Interviewer: The target is a bacterial CheW-like domain-containing protein: MQEETKVTVIRISKRLFAVEIKFIREVLPLPKVTRLPNVEPQFYGVFNLRGRIIPLVDIAPVLGLGKQKVEDDFFVVICEVNGKISGLLTEKVLDMRILESELLRIPENDIEENMLPFISSVYKKGKSEPIFVLDMTAVFESSELNKYRFE

The starting nanobody, numbered sequentially along its chain, is: QVQLVETGGGLVQAGGSLRLSCAASGRLFSMSNIAWFRQAPGTEREFVALITYEGGTEYADSVKGRFVISRDNDKNMAYLQMNSLKSEDTAIYYCGANMNFEDDGLDEEDIYHYWGQGTQVTVSS

Folding the sequences together gives this model.
């Protein structure tokens, strides 16, 4: 039984990515952040979300893209995967939509090689730019994000 | 960003009706839960009603059966129909929004991070 994929579409490093809604807890504007000194570029900082300390991460380096230039109008997408919670930094949240399964294709060698392990499918409808569906389990289990455990 | 503007407040006699509107700007309205809170002088904001991004509703006990919340995503609008108004309904009414995809705790003020400026409702006895 083929199911429709419900996602939130975000922009990272001028590309469109999709995160399945089942992994998203909350989307919020960039809060005041406690920056972390002397850490790898994917770790931006932490903030207090109603009593819980949430790590903020830039997944662009994990995807093989350069780190984002974080600005005050950024958003944070709070995601939880297998009990691990992190906020993903994004420059823009576009909308929530359903990706028709017949327009999803398996990623091929026309995707940057470093991104490929973290993309479950590519969505393209007509002449629109492609949307890369993140494999959130692969992202959250990546060695880059597990270098410093924030539990 | 989401910007919210309330309209529809005014003076009404007890037993009367008013309809408040919450107009939102931006593409994020359809992802947002919308709530009405109210504040009388000298009090904290209190929850009135909410409608989730999927259309689920919840009401404070004090307004249940008298108030109806609704939304129109095509127009980026939420509405609060207030019937059988009482003097204790006199307050400034605020609409708030968040993009929380959990259905728990949505009646708490601190989960809302976008707010309108408020609209005054005055119920004369």
């Amino acid at each position: 039984m083929q199911e429709e994929t419900k996602v939130t579409v975000i922009r990272i490093s001028k590309r469109l990515f999709a995160v399945e809604i089942k992994f998203i807890r909350e989307v919020l504007p960039l809060p005041k952040v406690t920056r972390l000194p002397n850490v790898e570029p994917q770790f931006y900082g932490v903030f207090n979300l109603r009593g819980r300390i949430i790590p903020l991460v830039d997944i662009a380096p994990v995807l093989g893209l350069g780190k984002q230039k974080v600005e005050d109008d950024f958003f944070v997408v709070i995601c939880e995967v297998n009990g691990k919670i992190s906020g993903l930094l994004t420059e823009k949240v576009l909308d929530m939509r359903i990706l028709e399964s017949e327009l999803l294709r398996i990623p091929e060698n026309d995707i940057e090689e470093n991104m490929l392990p973290f993309i479950s499918s590519v969505y393209k409808k007509g002449k629109s730019e492609p949307i890369f569906v993140l494999d959130m389990t692969a992202v959250f289990e990546s060695s880059e994000l597990n270098k410093y455990r924030f539990e | 960003q989401v910007q919210l503007v309330e309209t529809g407040g005014g003076l009404v006699q007890a037993g009367g009706s008013l309809r408040l509107s919450c107009a939102a700007s931006g593409r994020l309205f359809s992802m947002s839960n919308i709530a009405w809170f109210r504040q009388a002088p000298g009090t904290e904001r209190e929850f009135v009603a909410l409608i989730t991004y999927e259309g689920g509703t919840e009401y404070a006990d004090s307004v249940k059966g008298r108030f109806v919340i609704s939304r129109d995503n095509d127009k980026n609008m939420a509405y609060l129909q207030m019937n059988s108004l009482k003097s204790e309904d006199t307050a400034i009414y605020y609409c708030g929004a968040n993009m929380n995809f959990e259905d728990d705790g949505l009646d708490e003020e601190d989960i809302y991070h976008y707010w309108g400026q408020g609209t005054q409702v005055t119920v004369s006895s």

Designer: All the structures and binding effects here are predicted by computation, not measured.

Interviewer: The first trial is L28D/S30T/F101P/Y114L. What do the original residues touch?

Designer: In CDR1, L28 rests against target F75 and V93, and S30 grazes target M96. In CDR3, Y114 meets target P29, while F101 contacts target I21, I24 and V27 and forms a backbone hydrogen bond with target R25. Computed binding falls sharply, leaving no reliable pose. Proline cannot donate a backbone hydrogen bond, and aspartate suits a hydrophobic patch poorly, so either could contribute.

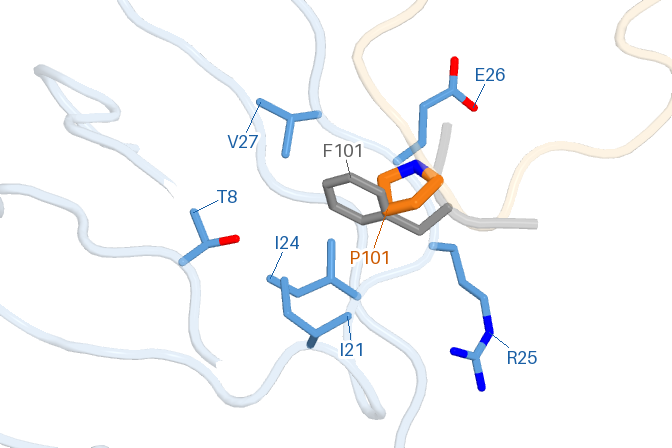
F101P laid onto the earlier pose near target I21, I24, R25 and V27, with the old side chain gray, the new one orange and target residues blue. Each close-up shows one of several predicted models, with close polar atoms joined by dashes; the text follows the consensus of the predictions, so the two can differ.

Interviewer: What about S30N/N100D?

Designer: S30 skims target M96, and N100 in CDR3 hydrogen-bonds to target E26. Computed binding goes far down, and the nanobody cannot be placed with confidence. Aspartate may repel E26, though S30N could share the blame.

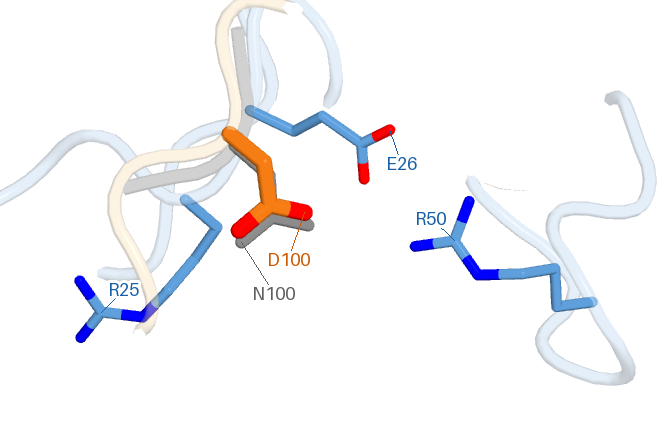
N100D with target R25, E26 and R50.

Interviewer: And M31E/N100Q?

Designer: M31 in CDR1 lies against target V93, D95 and M96, and N100 has its bond to E26. The result is a large drop in computed binding, again without a trustworthy pose. Glutamate would bring negative charge toward D95 and its nonpolar neighbors, while the longer glutamine may fit poorly at E26.

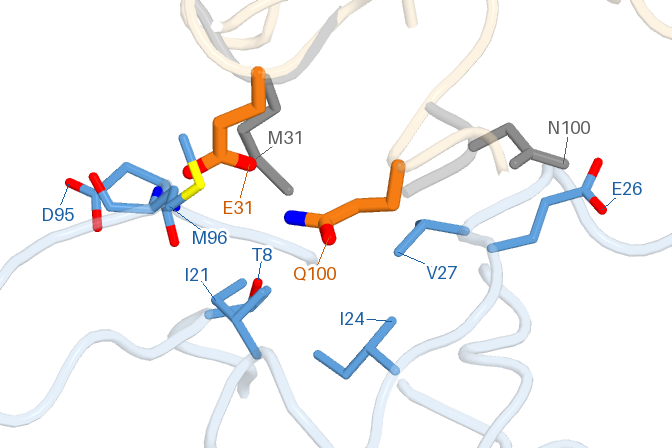
M31E/N100Q laid onto the earlier pose, with target E26, D95 and M96.

Interviewer: What does I111Y do?

Designer: I111 in CDR3 leans on target R50. With tyrosine there, computed binding goes up, and this becomes the best design so far. The partner is still R50, but an aromatic ring probably offers arginine's flat, charged end a better surface.

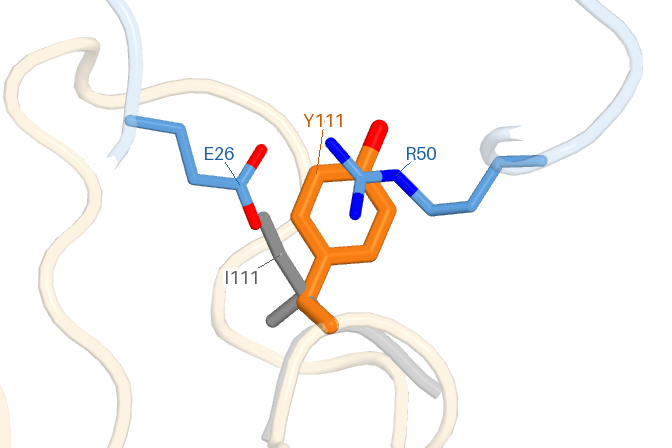
I111Y with target E26 and R50.

Interviewer: Next comes S30M/N100Y/D110Y/Y111E.

Designer: S30 lightly touches target M96, N100 sits at target E26, and both D110 and Y111 contact target R50. Computed binding drops steeply, and no dependable pose emerges. Replacing both R50 partners and crowding position 100 are plausible causes that this trial cannot separate.

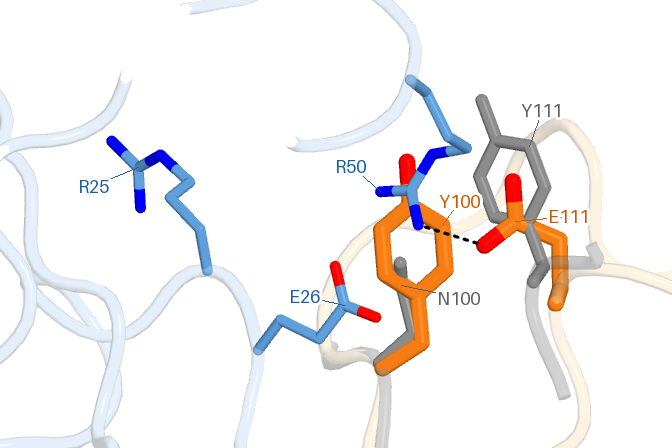
N100Y and Y111E with target R25, E26 and R50.

Interviewer: How does I34M fare?

Designer: I34 in CDR1 has no lasting contact with the target. Computed binding stays about level, so I34 remains. Methionine makes no steady contact either, which probably explains the indifference.

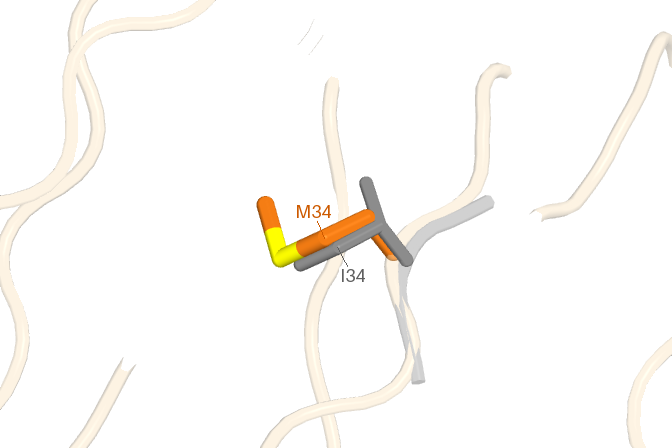
I34M, with no target residue close enough to draw.

Interviewer: What happens with H113V?

Designer: H113 in CDR3 hydrogen-bonds to target E26 and covers target L28 and P29. This one mutation sends computed binding far down and leaves the pose uncertain. A short, branched valine probably cannot cover that surface as a ring does.

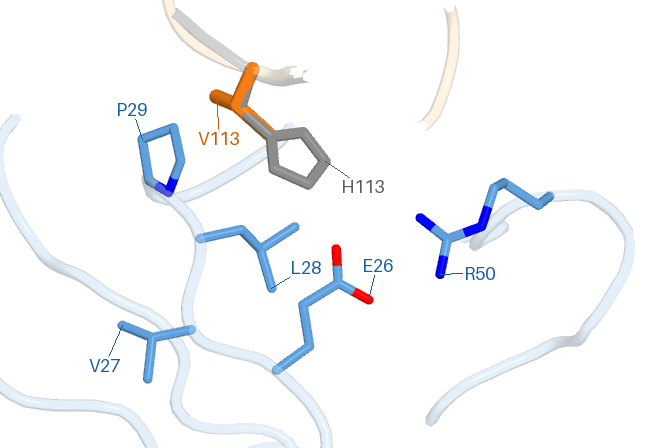
H113V laid onto the earlier pose, with target E26, L28 and P29.

Interviewer: What about L28F/Y111I?

Designer: The nanobody's L28 contacts target F75 and V93, and Y111 contacts target R50. Computed binding goes down a long way. F28 keeps the same partners, but I111 only brushes E26 and R50. D110 also loses R50, although S30 gains a hydrogen bond to target D95. Undoing the helpful tyrosine likely explains part of the fall, and L28F may add to it.

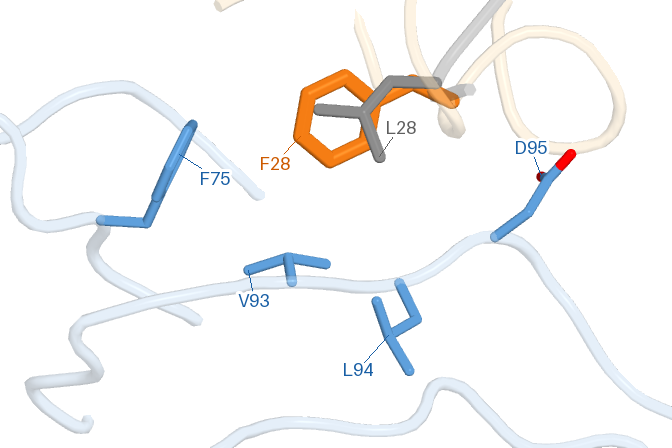
L28F with target F75 and V93.

Interviewer: And E102G?

Designer: E102 in CDR3 lies along target R25 and forms a salt bridge with it. Computed binding hardly moves, and the mutation is not kept. Glycine scarcely reaches R25, and N100 loses some contact with target E26. The salt bridge seems dispensable, perhaps because water competes for those charges.

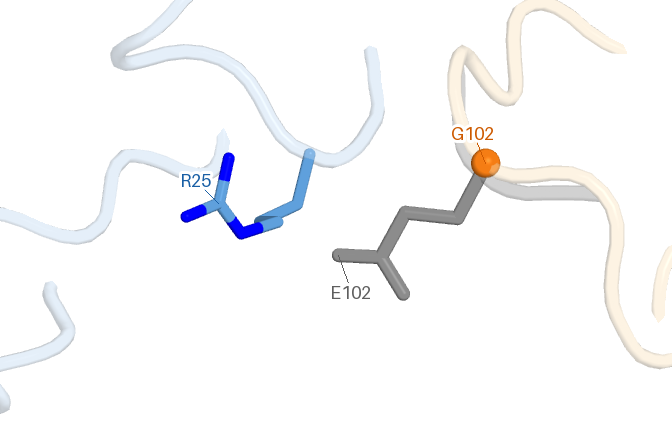
E102G with target R25.

Interviewer: The next trial is R27M/E54D/Y111E/H113Y.

Designer: R27 in CDR1 grazes target L94, and E54 in CDR2 forms a salt bridge with target K6. Y111 meets target R50, and H113 meets target E26, L28 and P29. There is a large fall in computed binding. M27 settles against L94 and E111 pairs with R50, but E111 also sits near the like-charged E26. D54 loses K6, Y113 keeps the E26 bond but loses P29, and N100 loses its hydrogen bond. Repulsion and lost contacts may together outweigh the new salt bridge.

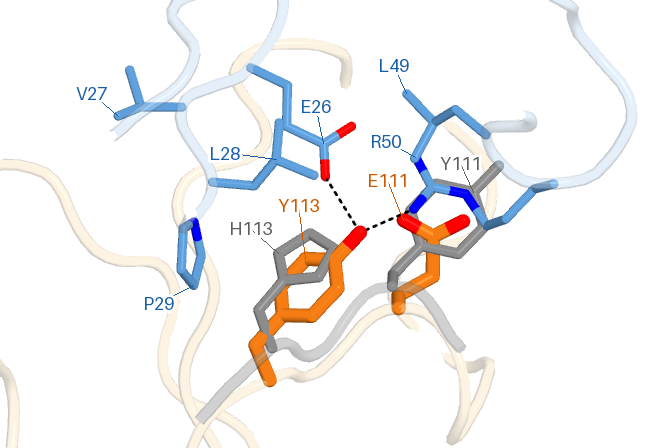
H113Y and Y111E with target E26, L28, P29 and R50.

Interviewer: What does E102Q/H113F do?

Designer: It replaces the salt bridge to target R25 and the histidine that bonds to target E26 and covers L28 and P29. Computed binding rises, making this the best design so far. Q102 still lies along R25, and F113 covers L28 and P29 without the hydrogen bond. A nonpolar ring plausibly suits that pair, though neither mutation is tested alone.

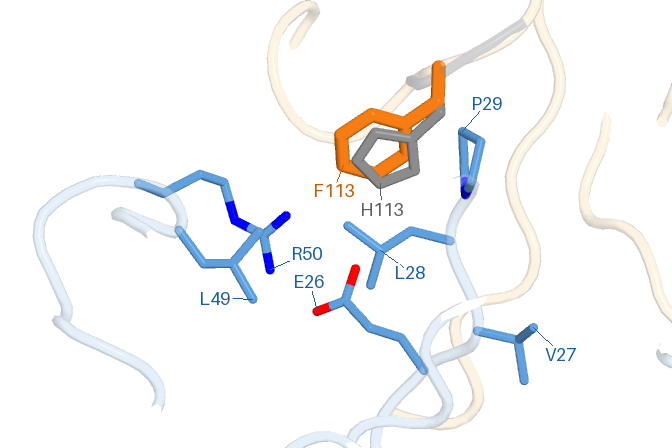
H113F with target E26, L28 and P29.

Interviewer: How about S30A/N100L/F101W/Y111F?

Designer: S30 now has no steady partner, N100 touches target E26, and Y111 touches target R50. F101 contacts target I21, I24, V27 and M96 and bonds to the backbone of R25. Down goes computed binding, by a wide margin. Those contacts persist, and W101 even reaches target T8, so they explain little. The nanobody's R27 does come near target K92, a possible source of repulsion.

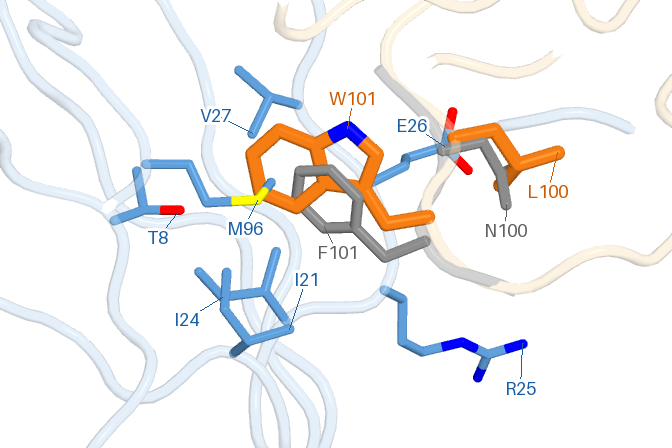
F101W and N100L with target T8, I21, I24, E26, V27 and M96.

Interviewer: And R27K/F101W?

Designer: R27 skims target L94, and F101 occupies the hydrophobic patch around target I21 and I24. Computed binding goes down. K27 has no lasting contact, W101 again adds T8, and M31 loses target V93. Tryptophan may be bulky enough to disturb its neighbors, but R27K could also matter.

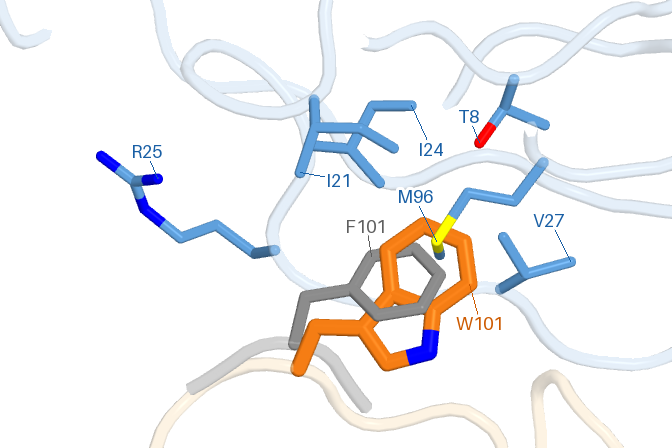
F101W with target T8, I21, I24, V27 and M96.

Interviewer: What about R27L/Y111M?

Designer: R27 has that light touch on target L94, and Y111 rests on target R50. This pair lowers computed binding. L27 has no steady partner, while M111 still meets R50. The loss fits a preference for tyrosine's ring, although the mutation at 27 clouds the reading.

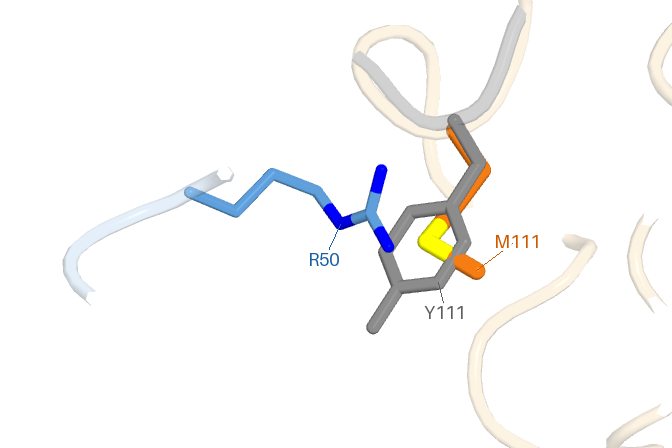
Y111M with target R50.

Interviewer: Then comes I34M/Y53M/G56K/Y114W.

Designer: I34 and G56 make no steady target contact, Y53 in CDR2 lies against target M96, and Y114 meets target P29. Computed binding goes up, and all four mutations enter the best design so far. W114 spans target L28 as well as P29. M53 only brushes M96, M34 and K56 have no steady partners, and E54 loses its salt bridge to target K6. The broader tryptophan is a plausible source of the gain, but it is not isolated.

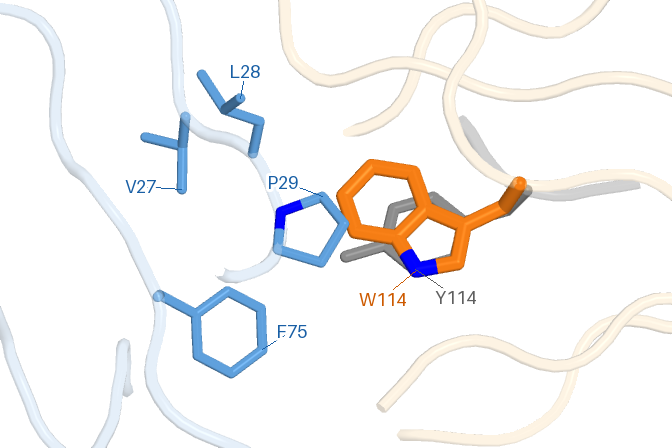
Y114W with target V27, L28, P29 and F75.

Interviewer: What does N100S do?

Designer: N100 sits against target E26. Computed binding is essentially unchanged, so asparagine stays. Serine just grazes R25 and E26, while F101 gains contact with R25. A small polar residue appears to be tolerated here.

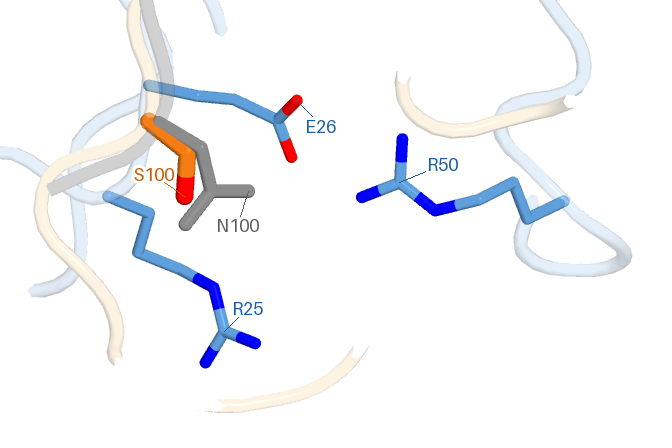
N100S with target R25, E26 and R50.

Interviewer: Which design is best overall?

Designer: The one carrying I34M/Y53M/G56K/E102Q/I111Y/H113F/Y114W. Its computed binding is far above that of the start, and its interface is predicted with confidence.

Its sequence is: QVQLVETGGGLVQAGGSLRLSCAASGRLFSMSNMAWFRQAPGTEREFVALITMEGKTEYADSVKGRFVISRDNDKNMAYLQMNSLKSEDTAIYYCGANMNFQDDGLDEEDYYFWWGQGTQVTVSS

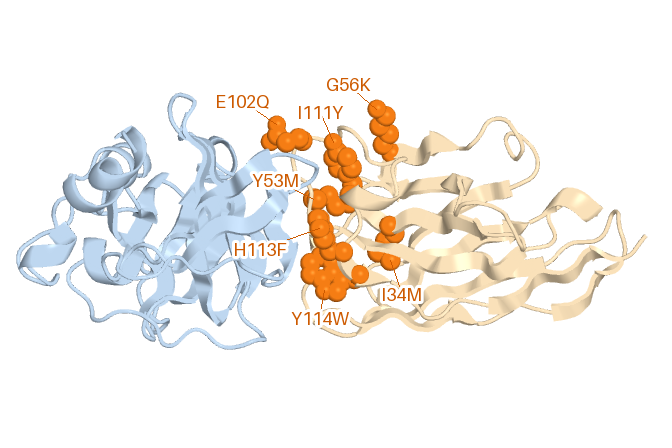
The whole final complex, with the target pale blue, the nanobody pale orange and the side chains that differ from the start as orange spheres.

Interviewer: What does this target want from a binder?

Designer: The predictions favor a CDR3 that follows the target's strand from R25 to P29, with backbone hydrogen bonds from M99 to target V27 and from F101 to target R25. They favor phenylalanine at 101 against target I21, I24 and M96, aromatic rings at 113 and 114 over target L28 and P29, and tyrosine at 111, alongside D110, against target R50. In CDR1, hydrophobic L28 and M31 cover target F75, V93 and M96. Position 100 accepts asparagine or serine, and the salt bridges to target R25 and K6 appear optional.

The clearest thing to avoid is valine at 113. With less certainty, because they come in combinations, the predictions also disfavor acidic residues at 28, 31, 100 and 111, larger side chains at 100, and proline or tryptophan at 101.